The target is cell division protein ZapB from Nitrosomonadales.

Target sequence: MQAELDRLENKITQLVQLNTRLREENHHLRQELAQALDQGQQCSEKIDRVKLRLEQLLEKLPEEPK

Starting antibody Fv, numbered sequentially along each chain: VH: QVQLKQSGPGLVQPGGSLSITCTVSGFIMSKYAFHWVRQSPGKGLEWLGVIWIDGSSDYNTPFTSRLSINKDNSKSQVFFKMNSLQSNDTAIYYCARQYNNYGAPMDYWGQGTLVTVSA VL: DIQMTQSPVILSVSPGERVSFSCRASQSIYIYLHWYQQRTNGSPRLLIKYASILHSGIPSRFSGSGSGTDFTLSINSVESEDIADYYCQQADSLPLTFGAGTKLELK

Co-folded model of the target and the binder:
């Protein structure tokens, strides 16, 4: 029995499993990045829509120049 | 309502110049970059250039010597000018907006302007 | 320049079938891949952004997947209104580049 070969096989198996997990985490993180980029844009556009509505309301106010 | 409305179709003689105005409404123009893309049967969709929120521009390499993109935020307009047109410049030209995020898509496009370069 | 390769050139399907569109980048573009639909005489319409996010107002039968160099657009049950050309576009670096498109047609 080659105990040293068994230990090497176990370490290689662990490296393969770690590589698989890292690839899955990378994919998940890229999906989270996409969600964050999109949510940031949606938030900014909501703020801008409020700004536009406020500007429209301000134009409806009568101006009283000196 | 986000709108990008382009000036109408153009007939250009070889060697002539093309000007297209993209008039925008329904959003705060100064927060977006604007791209120009053309479409032809021979080359498909081809990116021409962009004007960024700070007013700087980048152009696709084949067009750097003859393309100019400008804008006027107060008029809600983006301007496309290309010189020295030849028959292979016949295409539909589009303006499109991009939110100021790295790698954002062109989420709204103009209706397109058909440009024909005739001999 | 980043080359975008779409396959197949034409997809012919019956209504209700599932279809997939392939897009491959010549180098990693991470998640900076967008899909557009173009109907006859129409402008390009954004469908999927950042490889996998459905754009607002797009029917849920559309989906996207992939990252890096290999990307897929899917329609899980094709409808007659889906007849169009479909383009992928990378947004990782300038010049922005598009695939040559895949035409979807009904049998």
């Amino acid at each position: 029995m080659q105990a040293e070969l068994d230990r090497l096989e176990n370490k290689i198996t662990q490296l393969v499993q770690l590589n698989t997990r890292l690839r899955e985490e990378n994919h998940h993180l890229r999906q989270e990045l996409a969600q964050a980029l999109d949510q940031g844009q949606q938030c900014s556009e909501k703020i801008d829509r409020v700004k536009l509505r406020l500007e429209q309301l301000l134009e409806k106010l009568p101006e009283e120049p000196k | 309502q986000v709108q990008l409305k382009q000036s109408g179709p153009g007939l250009v003689q070889p060697g002539g110049s093309l000007s297209i105005t993209c008039t925008v409404s329904g959003f705060i123009m100064s927060k977006y970059a604007f791209h120009w893309v053309r479409q032809s049967p021979g080359k498909g969709l081809e990116w021409l250039g962009v004007i960024w929120i700070d007013g700087s521009s980048d152009y696709n390499t084949p067009f750097t010597s003859r393309l100019s993109i400008n804008k006027d935020n107060s008029k809600s307009q983006v301007f496309f000018k290309m010189n020295s047109l030849q028959s292979n410049d016949t295409a539909i030209y589009y303006c499109a907006r991009q939110y100021n995020n790295y790698g954002a898509p062109m989420d709204y496009w103009g209706q397109g302007t058909l440009v024909t370069v005739s001999a | 320049d980043i080359q975008m390769t779409q396959s197949p050139v034409i997809l012919s399907v019956s209504p209700g079938e599932r279809v997939s569109f392939s897009c491959r980048a010549s180098q990693s573009i991470y998640i900076y891949l967008h899909w557009y639909q173009q109907r006859t005489n129409g402008s390009p319409r954004l469908l999927i952004k950042y490889a996998s996010i459905l754009h607002s107002g797009i029917p849920s039968r559309f989906s996207g997947s992939g990252s890096g160099t290999d990307f897929t657009l899917s329609i899980n049950s094709v409808e007659s209104e889906d007849i169009a050309d479909y383009y992928c576009q990378q947004a990782d670096s300038l010049p922005l580049t598009f695939g040559a498109g895949t035409k979807l047609e009904l049998k």

All structures here are computed, and each change in binding reflects how a structure prediction model scores that variant's interface, not a measurement.

Step 1 is heavy G26F+Y32E with light K49V, made on the starting design, the first parent sequence. In CDR-H1, heavy G26 grazes target L52 and heavy Y32 hydrogen-bonds to target E45; light K49, in the framework, forms a salt bridge with target D38. The variant ranks far worse and has no reliable pose. A glutamate facing target E45 probably repels it, though all three edits may contribute.

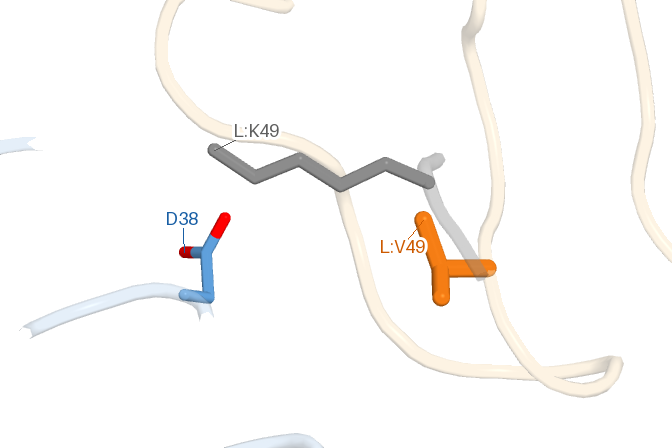
Light K49V beside target D38, with the old side chain gray, the new one orange and target residues blue. In every panel, a dashed line is a polar contact in that particular model; the text counts only contacts that most of the models share.

Step 2 is heavy F27N+D107N with light I31L. Heavy F27 brushes target L52, heavy D107 in CDR-H3 hydrogen-bonds to target Q41 near the like-charged E45, and light I31 in CDR-L1 packs against target R30 and A34. The set is predicted to be strongly deleterious, and its placement is uncertain. Any relief of charge repulsion may be outweighed by losing an aromatic that supports CDR-H1.

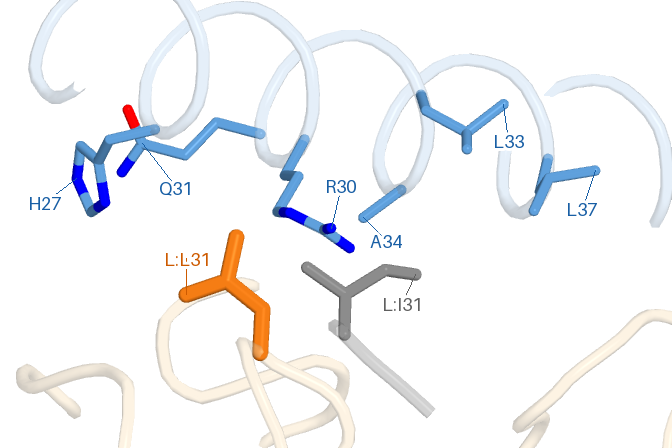
Light I31L near target R30, Q31 and A34.

Step 3 is heavy Y99W with light Y32F. Heavy Y99, in CDR-H3, lies against target Q41 and S44 and hydrogen-bonds to the latter; light Y32 makes marginal contact with target L33 and L37. This pair is inferior by the score, with no dependable structure. The indole may be too bulky, or the light-chain hydroxyl may matter.

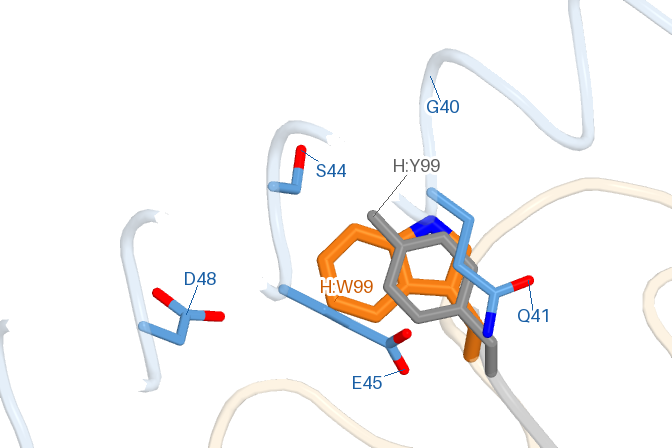
Heavy Y99W near target Q41, S44 and E45.

Step 4, light Y32I+K49Y, replaces the ring skimming target L33 and L37 and the lysine paired with target D38. It ranks lower, and the model cannot place it confidently. Lost aromatic surface and a bulky neutral ring beside the aspartate are both plausible causes.

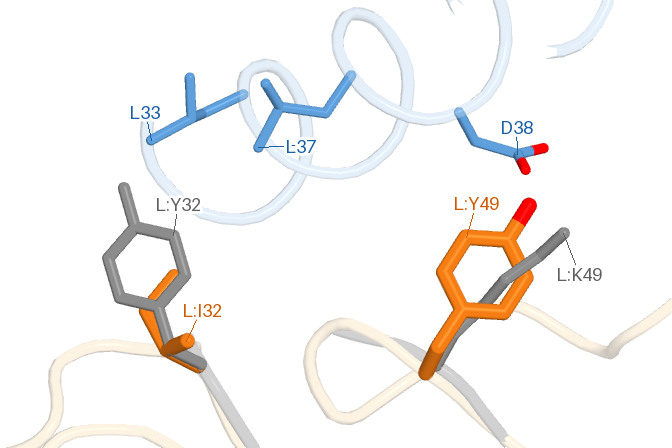
Light Y32I+K49Y overlaid on the parent's pose, with target L33, L37 and D38.

Step 5 is heavy Y99S with light Y32N+I53T. The tyrosines meet target Q41 and S44 and, faintly, L33 and L37, respectively, while light I53 in CDR-L2 rests on target A34, Q35 and D38. The result is far inferior by the score and its pose unresolved. Three smaller polar residues likely leave too little surface against the helix.

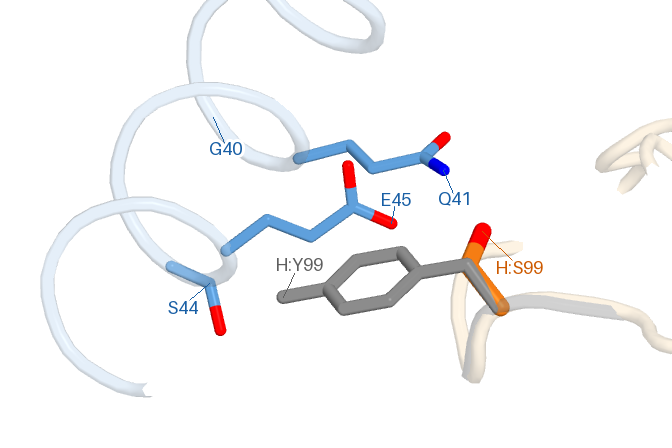
Heavy Y99S overlaid on the parent's pose, near target Q41 and S44.

Step 6 is heavy F27W+Y32R, at the slight contact with target L52 and the hydrogen bond to target E45. The variant ranks much lower, without a trustworthy pose. Arginine could in principle pair with glutamate, so shape within CDR-H1 may count for more than charge.

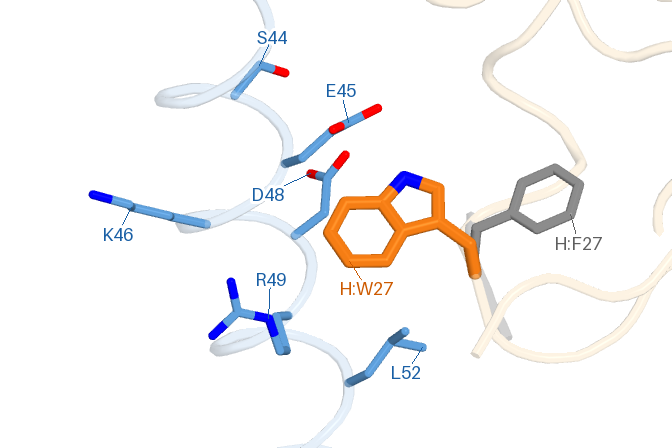
Heavy F27W overlaid on the parent's pose, near target D48, R49 and L52.

Step 7 is heavy Y32T+R97D+Y99G. Heavy Y32 and R97 engage target E45 by a hydrogen bond and a salt bridge, and heavy Y99 covers target Q41 and S44. The prediction is strongly deleterious, and no clear pose emerges. Two rings go and an attraction probably becomes a repulsion, so blame cannot be apportioned.

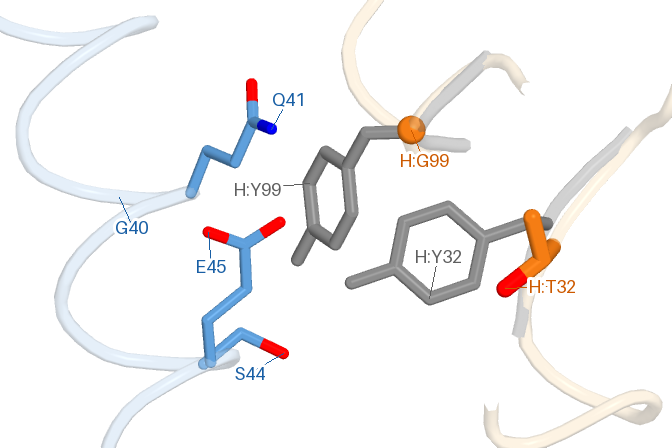
Heavy Y32T+Y99G overlaid on the parent's pose, with target Q41, S44 and E45.

Step 8 is heavy F27G+I28T+Y99R. Heavy F27 just reaches target L52, heavy I28 packs against target D48 and L52, and heavy Y99 sits on target Q41 and S44. It ranks far worse, with uncertain docking. CDR-H1 loses hydrophobic bulk, and a flexible arginine may substitute poorly for a flat ring.

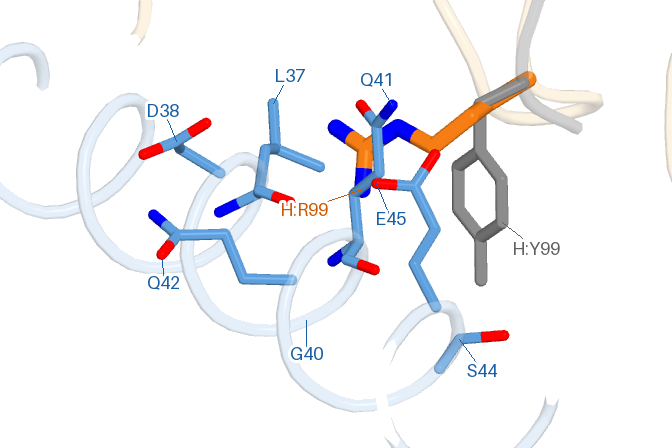
Heavy Y99R overlaid on the parent's pose, near target Q41, S44 and E45.

Step 9 combines heavy Y99L, at the contact with target Q41 and S44, and light Y30R, whose tyrosine leans on target R30. By the score it is much inferior, and its contacts cannot be read reliably. Leucine lacks an aromatic face, and the new arginine probably repels the target's.

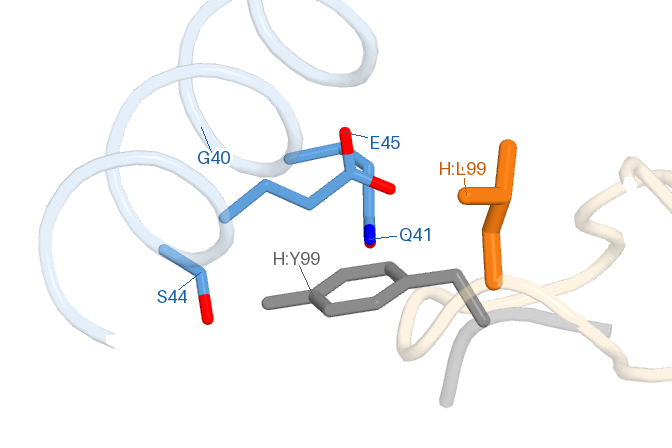
Heavy Y99L near target Q41 and S44.

Step 10 is heavy Y99F with light K49S, changing the residue bonded to target S44 and the one bridged to target D38. The pair is predicted to be neutral, and the parent sequence stays. Heavy F99 still packs against target Q41 and S44, light S49 hardly reaches target D38, and light S67 gains a hydrogen bond to target R30. The six-membered ring seems more important than its hydroxyl, and the salt bridge appears dispensable here, perhaps offset by the new bond.

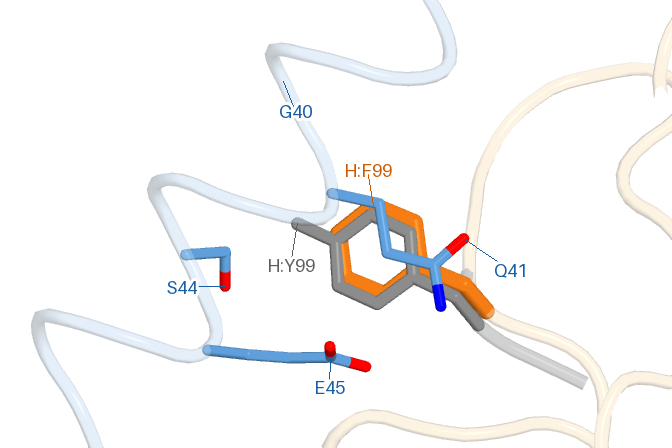
Heavy Y99F near target Q41 and S44.

Step 11 is heavy M106L+D107S, in CDR-H3. The methionine has no consistent target contact; the aspartate bonds to target Q41 and lies near E45. The variant ranks worse and yields no firm pose. Either the lost hydrogen bond or altered packing at the loop's base could be responsible.

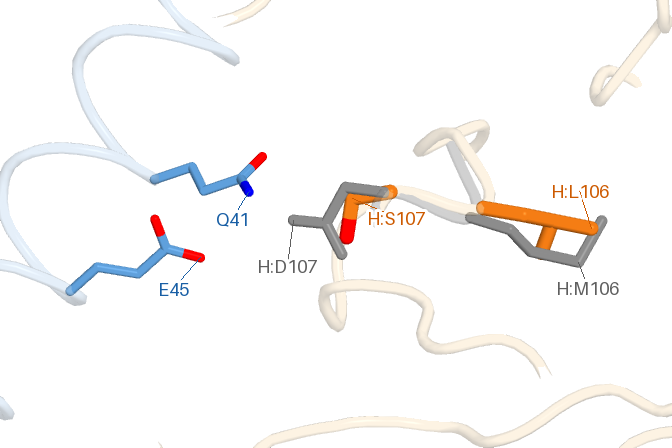
Heavy M106L+D107S with target Q41 and E45.

Step 12 is heavy Y32K with light I31D, replacing the hydrogen bond partner of target E45 and the side chain resting on target R30 and A34. It is predicted to be highly deleterious, with the pose in doubt. Both new charges look complementary, but they may not repay the loss of a ring and a hydrophobic contact.

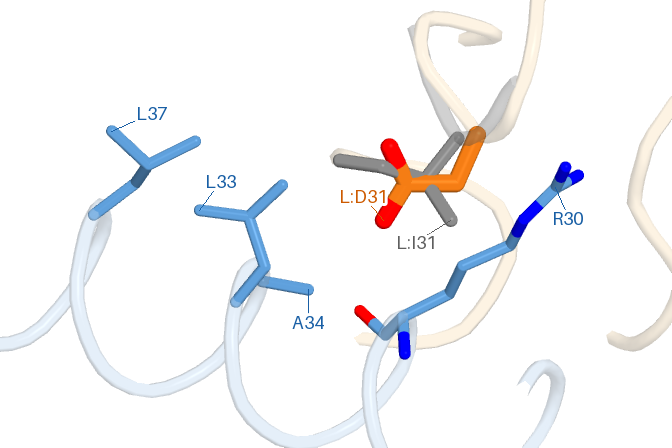
Light I31D overlaid on the parent's pose, near target R30 and A34.

Step 13 is heavy D58S in CDR-H2 with light S52N in CDR-L2; neither old residue consistently touches the target. The variant ranks better and becomes the parent sequence. Heavy S58 stays out of contact and light N52 only grazes target Q31. Removing a negative charge might suit this acidic stretch of helix, but the contacts do not explain the gain.

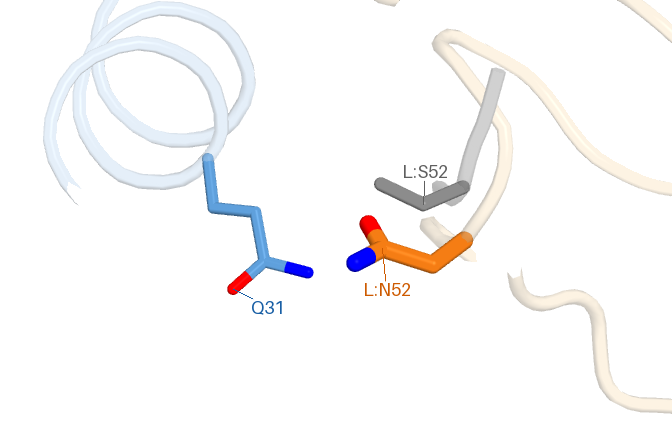
Light S52N near target Q31.

Step 14 is heavy I28L with light Y30D. In the new parent sequence the old residues pack against target D48 and R30, respectively. The pair is inferior by the score and is dropped. Both contacts persist, light D30 adds a salt bridge to target R30, and heavy K31 no longer sits near the like-charged target K51. An exposed ion pair may be worth less than a ring lying along arginine, or leucine may fit less well.

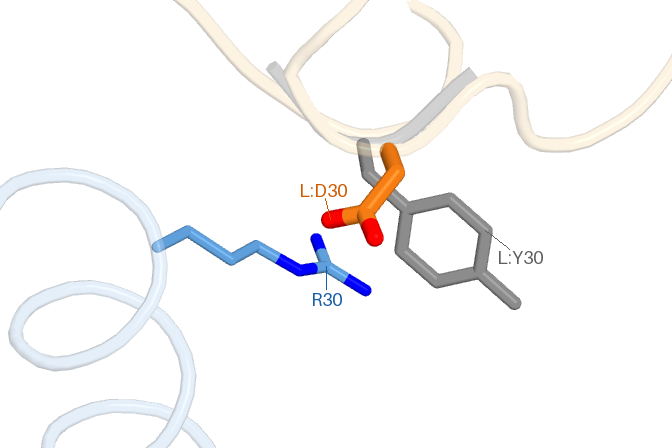
Light Y30D beside target R30.

Step 15 is heavy P105A with light I53L+D92E. Light I53 rests on target A34, Q35 and D38, while the CDR-H3 proline and CDR-L3 aspartate lack steady contacts. The set is predicted to be beneficial and is carried forward. Light L53 keeps target A34 and Q35, and the other two new residues remain off the target. Heavy Y32 gains a hydrogen bond to target Q41, and heavy Y99 trades its bond to target S44 for bonds to the side chain and backbone of target D38. Heavy N101 loses its hold on target L37. Removing proline may let CDR-H3 reseat, although no edit is isolated.

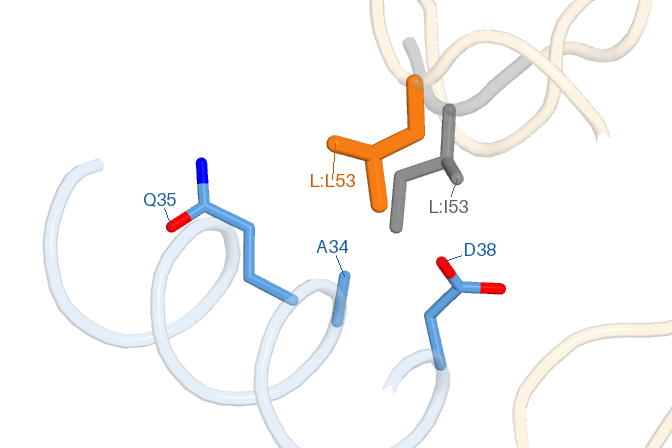
Light I53L near target A34, Q35 and D38.

Step 16 is heavy D107S with light S93E. Heavy D107 now merely lies near target E45, and light S93 in CDR-L3 has no regular contact. The variant ranks about level and is not kept. Neither new residue engages the target. The aspartate had already lost its bond to target Q41, which may explain the milder result than in step 11, though heavy M106L is also absent.

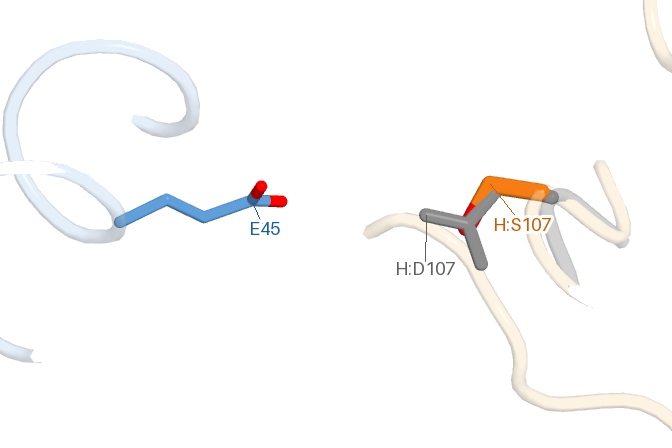
Heavy D107S near target E45.

Step 17 is heavy G103K in CDR-H3 with light S93E, both at positions without steady target contact. It ranks higher and becomes the parent sequence. The new side chains also stay clear of the target, and light L53 loses its contact with target A34, so contacts do not account for the gain. Lysine could alter loop shape or long-range attraction, but it is not tested alone.

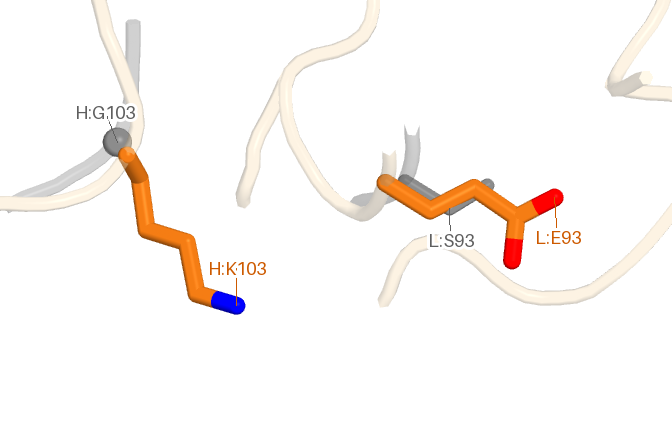
Heavy G103K+light S93E, with no target residue close enough to draw.

The best design is that of step 17, carrying heavy D58S+G103K+P105A and light S52N+I53L+D92E+S93E. It ranks far above the start, with a moderately confident predicted interface.

Final sequence: VH: QVQLKQSGPGLVQPGGSLSITCTVSGFIMSKYAFHWVRQSPGKGLEWLGVIWIDGSSSYNTPFTSRLSINKDNSKSQVFFKMNSLQSNDTAIYYCARQYNNYKAAMDYWGQGTLVTVSA VL: DIQMTQSPVILSVSPGERVSFSCRASQSIYIYLHWYQQRTNGSPRLLIKYANLLHSGIPSRFSGSGSGTDFTLSINSVESEDIADYYCQQAEELPLTFGAGTKLELK

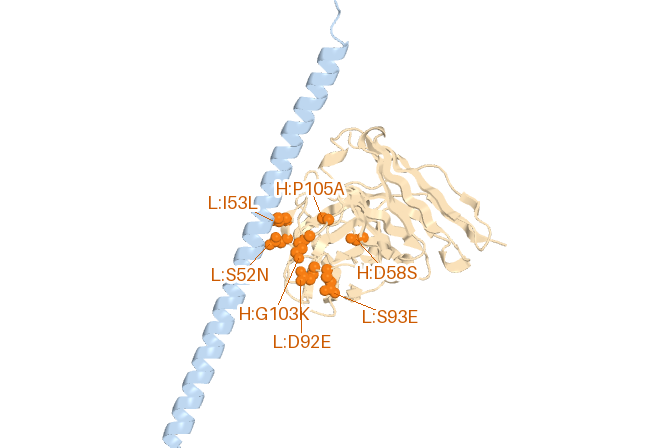
The final complex, with the target pale blue, the binder pale orange and side chains that differ from the start as orange spheres.

The predictions favor a binder that lays aromatic and hydrophobic side chains along the target helix, with positive charges facing its acids. Light Y30, I31 and Y32 surround target R30, light Y50 and heavy Y102 cover target A34, and light L53 rests on target Q35 and D38. Heavy Y99 spans target D38 and Q41, and heavy Y32 bonds to target Q41. Heavy R97, heavy K31 and light K49 pair with target E45, D48 and D38, respectively, though the last pairing appears negotiable. Heavy I28 also packs against target D48.

The combined edits suggest keeping tyrosine at heavy 32 and light 30 and 32, phenylalanine at heavy 27, and tyrosine at heavy 99, where phenylalanine is tolerated in the earlier pose. The predictions disfavor shrinking these rings, exchanging them for charges, even complementary ones, or placing like charges opposite target R30 and E45. The predicted gains come with a conservative change at light 53 and edits at or beyond the rim of the interface, which leave the aromatic residues in place.